Q: A tryptophan sits on a loop of the target, right after a methionine and a phenylalanine, at the site where a helical minibinder is modelled. The target is a STAS domain-containing protein from Streptomycetaceae.

Target sequence: MTSARPAAGLGVSALAGRPGLRLWGEIGLRTSRTWAGALESLPGLGGSARCVYLELSGVTFVDVAGATALALTAQGLDGGRRIIVHRPPPSLCRTLEMFWSDLAGIEVTA

Starting binder sequence: SEMERVVGEFIEAAKELKKEVSKIGATEAADLLQELIEVLEENADLEELIRITKKIKKIFSKSKGFSKKSQKLLVEVASKLDQVMKLKAEAANN

This is the structural model for those sequences.
Amino acid sequence: MTSARPAAGLGVSALAGRPGLRLWGEIGLRTSRTWAGALESLPGLGGSARCVYLELSGVTFVDVAGATALALTAQGLDGGRRIIVHRPPPSLCRTLEMFWSDLAGIEVTA
Amino acid sequence: SEMERVVGEFIEAAKELKKEVSKIGATEAADLLQELIEVLEENADLEELIRITKKIKKIFSKSKGFSKKSQKLLVEVASKLDQVMKLKAEAANN
């Protein structure tokens, strides 16, 4: 249960008990491929489940490009589906509120 | 310099995105991308880059008509903005 100290990378694992992913580390230039891969897999998790989950409590930073990629992924979901983003870093919250406030496919939770 | 390299890459990403959005007649996005290129070529004023990029993202947020290629290019444009912001912040601390 003890997690290793996150490197300057980005770790990804499946959530237990619900469709989604847990991530830890940083979402930025060096990890953009890992983030893109995680986002590409996300819509297929849980089949037709209404919600898919991103657990970001281990993520310390999300750059503007990373927030943009998440928003575009959510925009591309089938109607009625949402991404539930748990405990995102403040930078992600600000970017989503600033640029993507009308986007119905994302719900941020503390 | 690293700033010159990043600005050049930013210009190229913006030009490529402009080409893609023009293919579908997204004239407002194309005009904003042209304005972004012009700011980058002049002095890359950060407040102007942020303002213009915000408007472009708003257009994307209101439409599902943009291709996957256009979406990936928008992410690249956002990445170049991130890099310019970092470099300008570092320069301001000297």

What should I know before the first trial?

A: Structures and outcomes here are all computed, with no affinity measurements behind them. The binder faces the target with its third and fourth helices. Each trial makes one mutation in the reference, the best binder so far.

Q: What does glutamate in place of Leu74 do?

A: It is predicted to diminish binding sharply. Leu74, on the fourth helix, rests against the target's Thr68 and Leu72, and the variant has no reliable pose. Burying a charge against that largely nonpolar surface is probably costly.

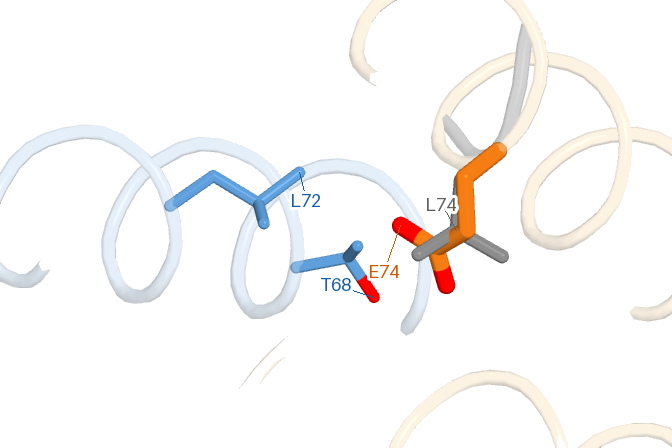
Glutamate in place of Leu74 near the target's Thr68 and Leu72, with the old side chain gray, the new one orange and target residues blue. In every panel, a dashed line is a polar contact in that particular model; a bond that most other predictions lack is treated as absent in the text.

Q: And proline in place of Phe60?

A: That is predicted to destabilize the complex severely. Phe60, on the third helix, hydrogen-bonds through its backbone to the target's Gln75. With proline, the binder cannot be placed confidently. Proline lacks an amide hydrogen and may distort the helix that presents this bond.

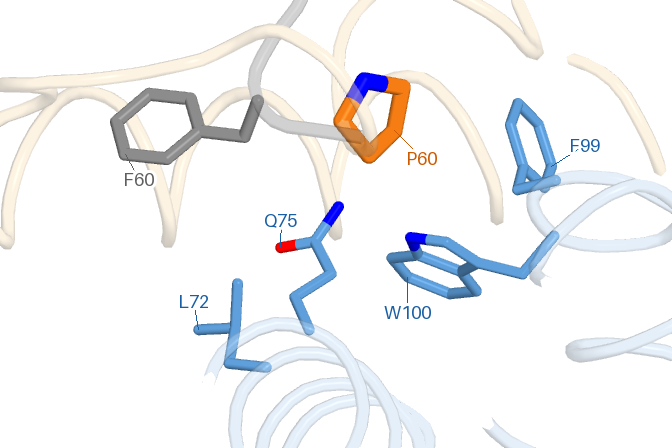
Proline in place of Phe60, with the target's Leu72, Gln75, Phe99 and Trp100.

Q: How does alanine in place of Ser79 fare?

A: It is predicted to diminish binding. Ser79, on the fourth helix, only grazes the target's Leu29 and Ala65, yet removing its hydroxyl leaves the pose uncertain. Such faint contacts do not explain the loss.

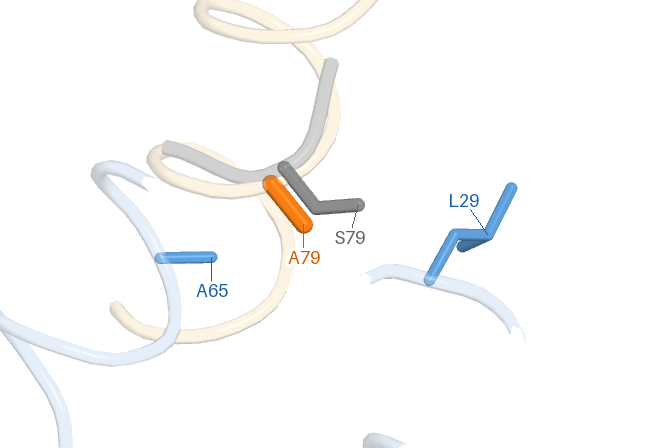
Alanine in place of Ser79, with the target's Leu29 and Ala65.

Q: What about lysine in place of Ser61?

A: The mutation is predicted to destabilize the complex. Ser61, on the third helix, lies against the target's Trp100 and makes a backbone hydrogen bond to its Gln75. No dependable pose emerges with lysine, perhaps because a long, charged side chain crowds the tryptophan.

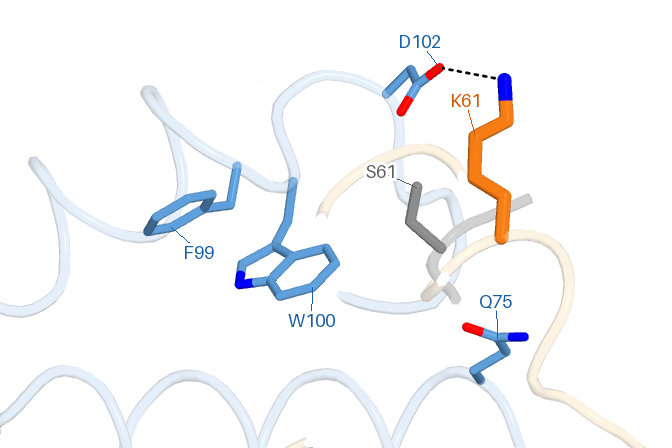
Lysine in place of Ser61, with the target's Gln75, Phe99, Trp100 and Asp102.

Q: What happens with glutamate in place of Asp82?

A: Although it keeps the charge, it is predicted to diminish binding greatly. Asp82, on the fourth helix, touches the target's Asp63 and Val64 and hydrogen-bonds to the backbone of its Val64 and Ala65. Glutamate gives no trustworthy pose, so one extra methylene may be enough to misalign those bonds.

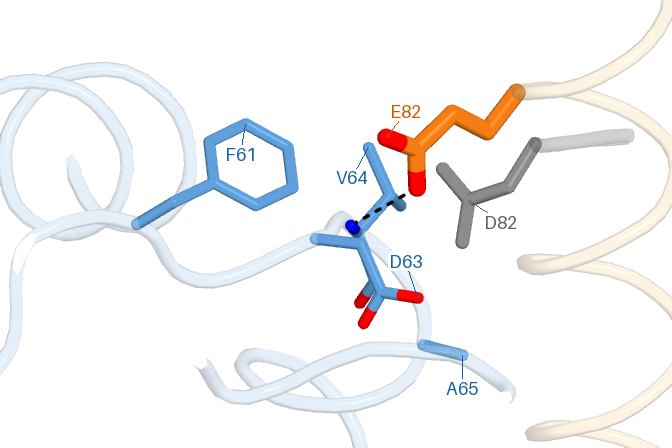
Glutamate in place of Asp82, with the target's Phe61, Asp63, Val64 and Ala65.

Q: And lysine in place of Asp82?

A: This is predicted to destabilize the complex heavily, and the pose is again uncertain. Asp82 lies near the target's like-charged Asp63, so a positive charge might seem attractive. But lysine cannot accept hydrogen bonds from backbone amides, which probably matters more than the repulsion.

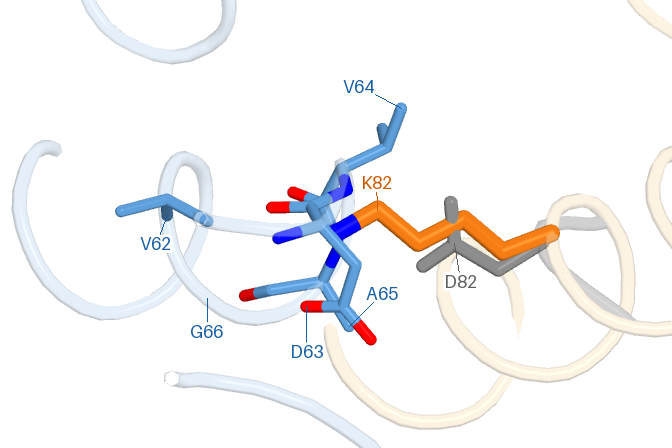
Lysine in place of Asp82, with the target's Val62 through Gly66.

Q: What comes of proline in place of Ala44?

A: It is predicted to boost binding greatly, and the variant becomes the reference. Position 44 lies in a binder loop and has no consistent target contact with either residue, so contacts cannot explain the gain. Proline may stiffen the loop and help hold the helices in position.

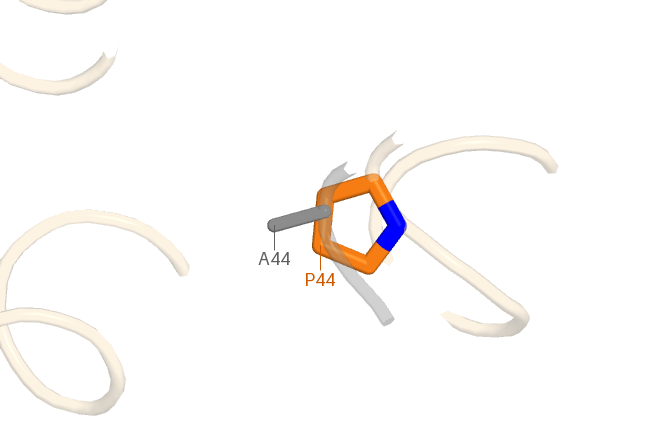
Proline in place of Ala44, with no target residue close enough to draw.

Q: With Pro44 carried forward, what does glycine in place of Lys62 do?

A: It is predicted to leave binding about the same, so the reference stands. Lys62, on the third helix, just brushes the target's Gln75 and Asp102. Glycine makes no lasting contact, and the binder's Ser61 loses its backbone bond to Gln75. Neither loss appears to matter much here.

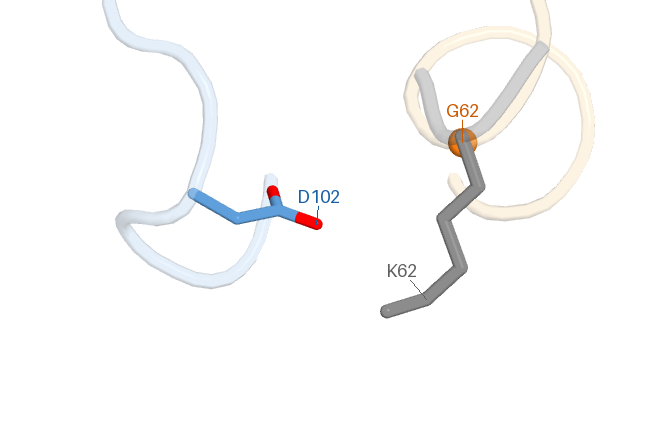
Glycine in place of Lys62, with the target's Asp102.

Q: How about isoleucine in place of Thr53?

A: That is predicted to stabilize the complex, and Ile53 joins the reference. Threonine at this third-helix position has no steady hold on the target, whereas isoleucine reaches the target's Phe99. A larger, wholly nonpolar side chain plausibly covers more of the ring.

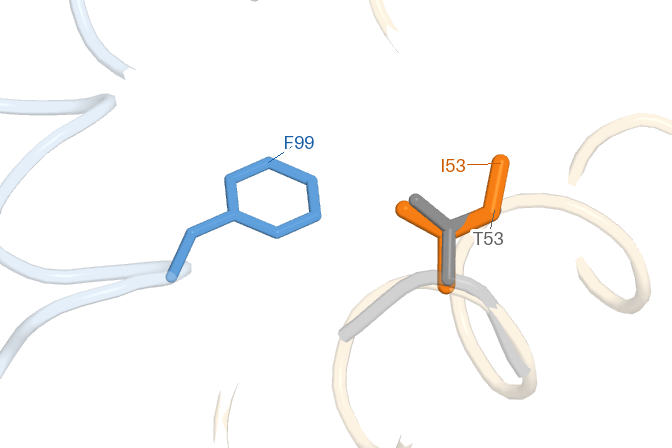
Isoleucine in place of Thr53, with the target's Phe99.

Q: Then histidine in place of Ile53?

A: It is predicted to diminish binding drastically. Where isoleucine leans on the target's Phe99, histidine leaves the binder without a convincing pose. Its flat, polar ring probably fits badly in a space that suits a branched hydrocarbon. Ile53 stays.

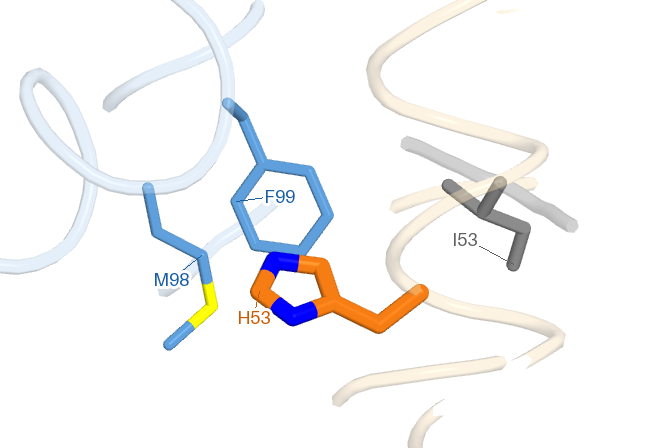
Histidine in place of Ile53, with the target's Met98 and Phe99.

Q: What does lysine in place of Gln71 change?

A: Predicted binding holds about level, and Gln71 is retained. Both side chains lie against the target's Leu72 from the fourth helix, and in the variant the binder's Phe60 touches Leu72 too. The contact likely uses the hydrocarbon stem that glutamine and lysine share.

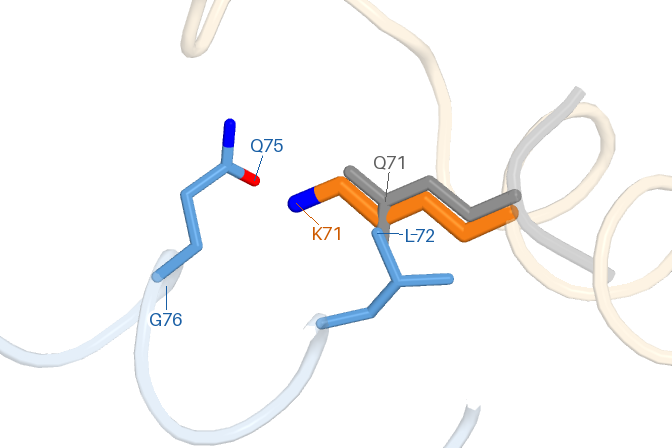
Lysine in place of Gln71, with the target's Leu72, Gln75 and Gly76.

Q: And histidine in place of Lys54?

A: The swap is predicted to destabilize the complex. Lys54, on the third helix, packs against the target's Met98 and Phe99. Histidine keeps the Phe99 contact but trades the Met98 packing for a hydrogen bond to that residue's backbone. The bond apparently does not make up for lysine's long, flexible stem.

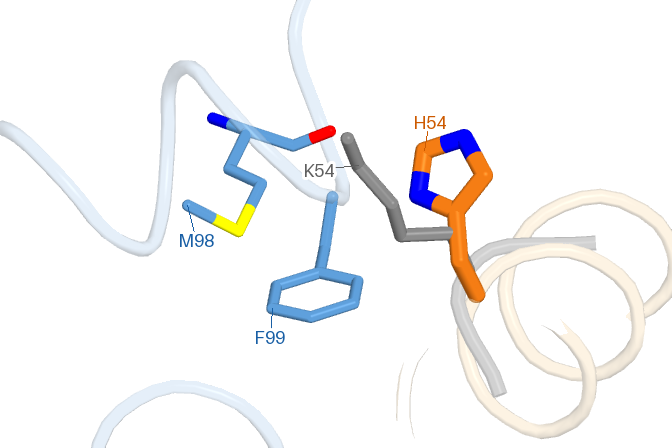
Histidine in place of Lys54, with the target's Met98 and Phe99.

Q: How does serine in place of Asp82 turn out?

A: It is predicted to diminish binding steeply, with no secure pose. Serine removes the repulsion from the target's Asp63, but is probably too short to replace aspartate's bonds to the Val64 and Ala65 backbone. Taken with glutamate and lysine, this suggests that both aspartate's length and its carboxylate count.

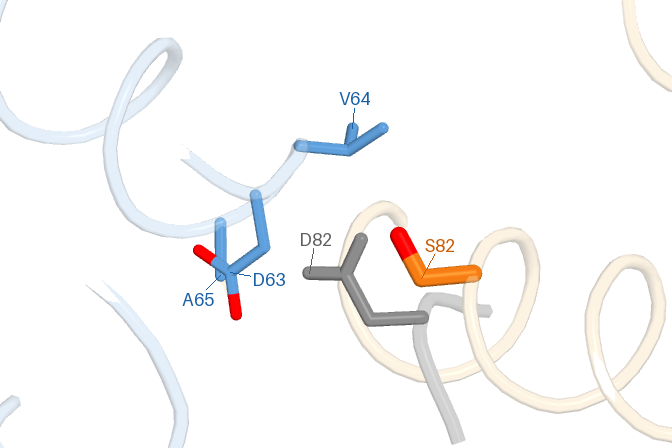
Serine in place of Asp82, with the target's Asp63, Val64 and Ala65.

Q: What about phenylalanine in place of Leu81?

A: The complex is predicted to be about as stable as before, so Leu81 remains. Leucine, on the fourth helix, skims the target's Phe99, while phenylalanine settles against its Val64. Exchanging one nonpolar contact for another seems to be an even trade.

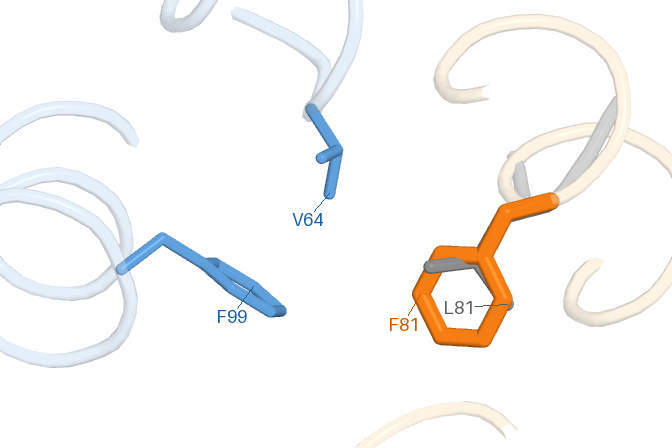
Phenylalanine in place of Leu81, with the target's Val64 and Phe99.

Q: What does methionine in place of Lys57 do?

A: It is predicted to boost binding, and Met57 enters the reference. Lys57, on the third helix, packs against the target's Thr68, Phe99 and Trp100 and hydrogen-bonds to Thr68. Methionine keeps that packing without the bond, while the binder's Val75 loses touch with Thr68. Removing a charge from this hydrophobic setting probably outweighs both losses.

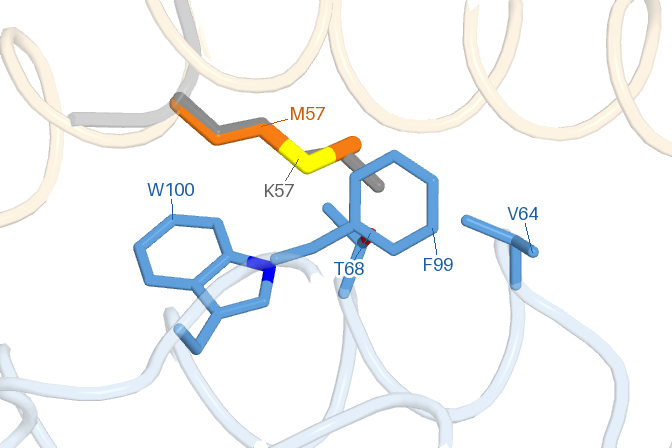
Methionine in place of Lys57, with the target's Val64, Thr68, Phe99 and Trp100.

Q: And phenylalanine in place of Met57?

A: It is predicted to leave binding essentially unchanged, and Met57 is kept. The ring still meets the target's Phe99 and Trp100, but touches Val64 instead of Thr68. Nonpolar character seems to matter more here than exact shape.

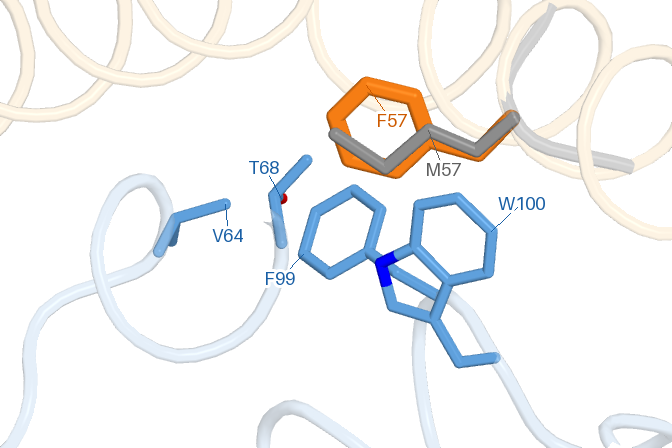
Phenylalanine in place of Met57, with the target's Val64, Thr68, Phe99 and Trp100.

Q: What follows from histidine in place of Lys62?

A: No real shift in binding is predicted, so Lys62 stays. Lysine hardly reaches the target's Gln75, while histidine rests on its Asp102 and hydrogen-bonds to it. A bond at the edge of the interface competes with water and may add little.

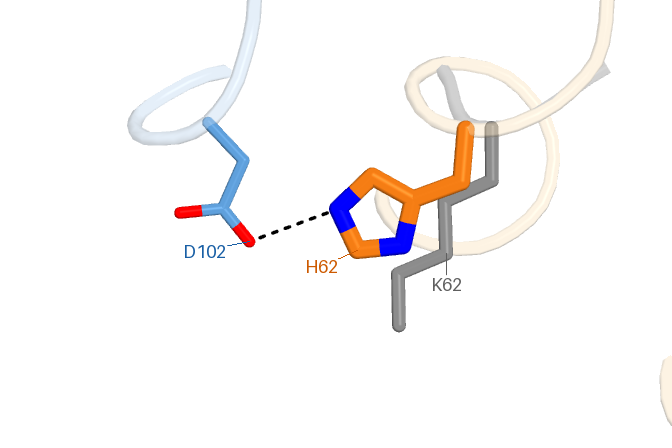
Histidine in place of Lys62, with the target's Asp102.

Q: How does glycine in place of Ala78 compare?

A: The predicted stability of the complex hardly moves, and Ala78 is retained. Its methyl group, on the fourth helix, sits against the target's Val64 and Ala65, which glycine only grazes. The binder's Val75 regains contact with the target's Thr68, possibly compensating.

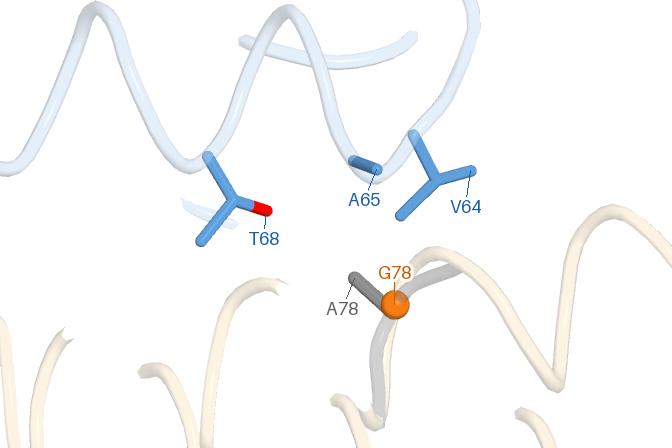
Glycine in place of Ala78, with the target's Val64, Ala65 and Thr68.

Q: Which design is best overall?

A: The one carrying Pro44, Ile53 and Met57. It is predicted to bind far better than the starting binder, with a confidently modelled interface.

Final binder sequence: SEMERVVGEFIEAAKELKKEVSKIGATEAADLLQELIEVLEENPDLEELIRIIKKIMKIFSKSKGFSKKSQKLLVEVASKLDQVMKLKAEAANN

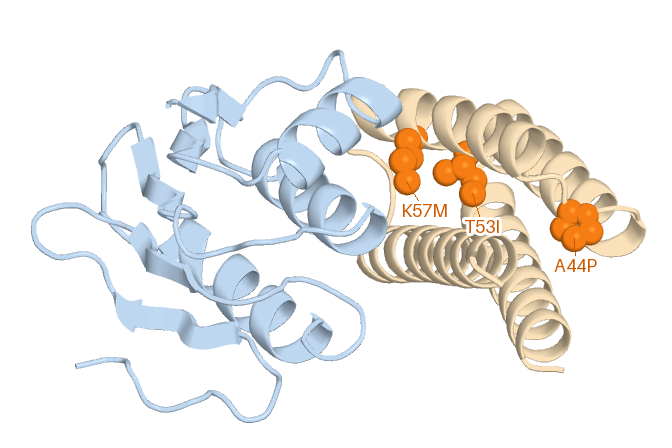
The final complex, with the target pale blue, the binder pale orange and the side chains that differ from the start as orange spheres.

Q: So what does this target want from a binder?

A: The predictions favor nonpolar cover for the target's Phe99 and Trp100: isoleucine at binder position 53, methionine or phenylalanine at 57, and the stem of Lys54, with Ile50 and Leu81 also reaching Phe99. On the fourth helix they favor hydrophobic Leu74 against the target's Thr68, and aspartate at 82 to bond with the backbone of the target's Val64 and Ala65. They also favor serine at 61 and 79, and proline in the loop at 44.

In the final model, the binder's backbone at 60, 61 and 63 holds the target's Gln75, and Lys58 forms a salt bridge with the target's Asp102, though no trial tests that pairing. Binder positions 62, 71, 78 and 81 tolerate the substitutions tried. The predictions argue against charge at 57 or 74, histidine at 53 or 54, proline at 60, lysine at 61, and replacing Asp82, even though it sits beside a like charge.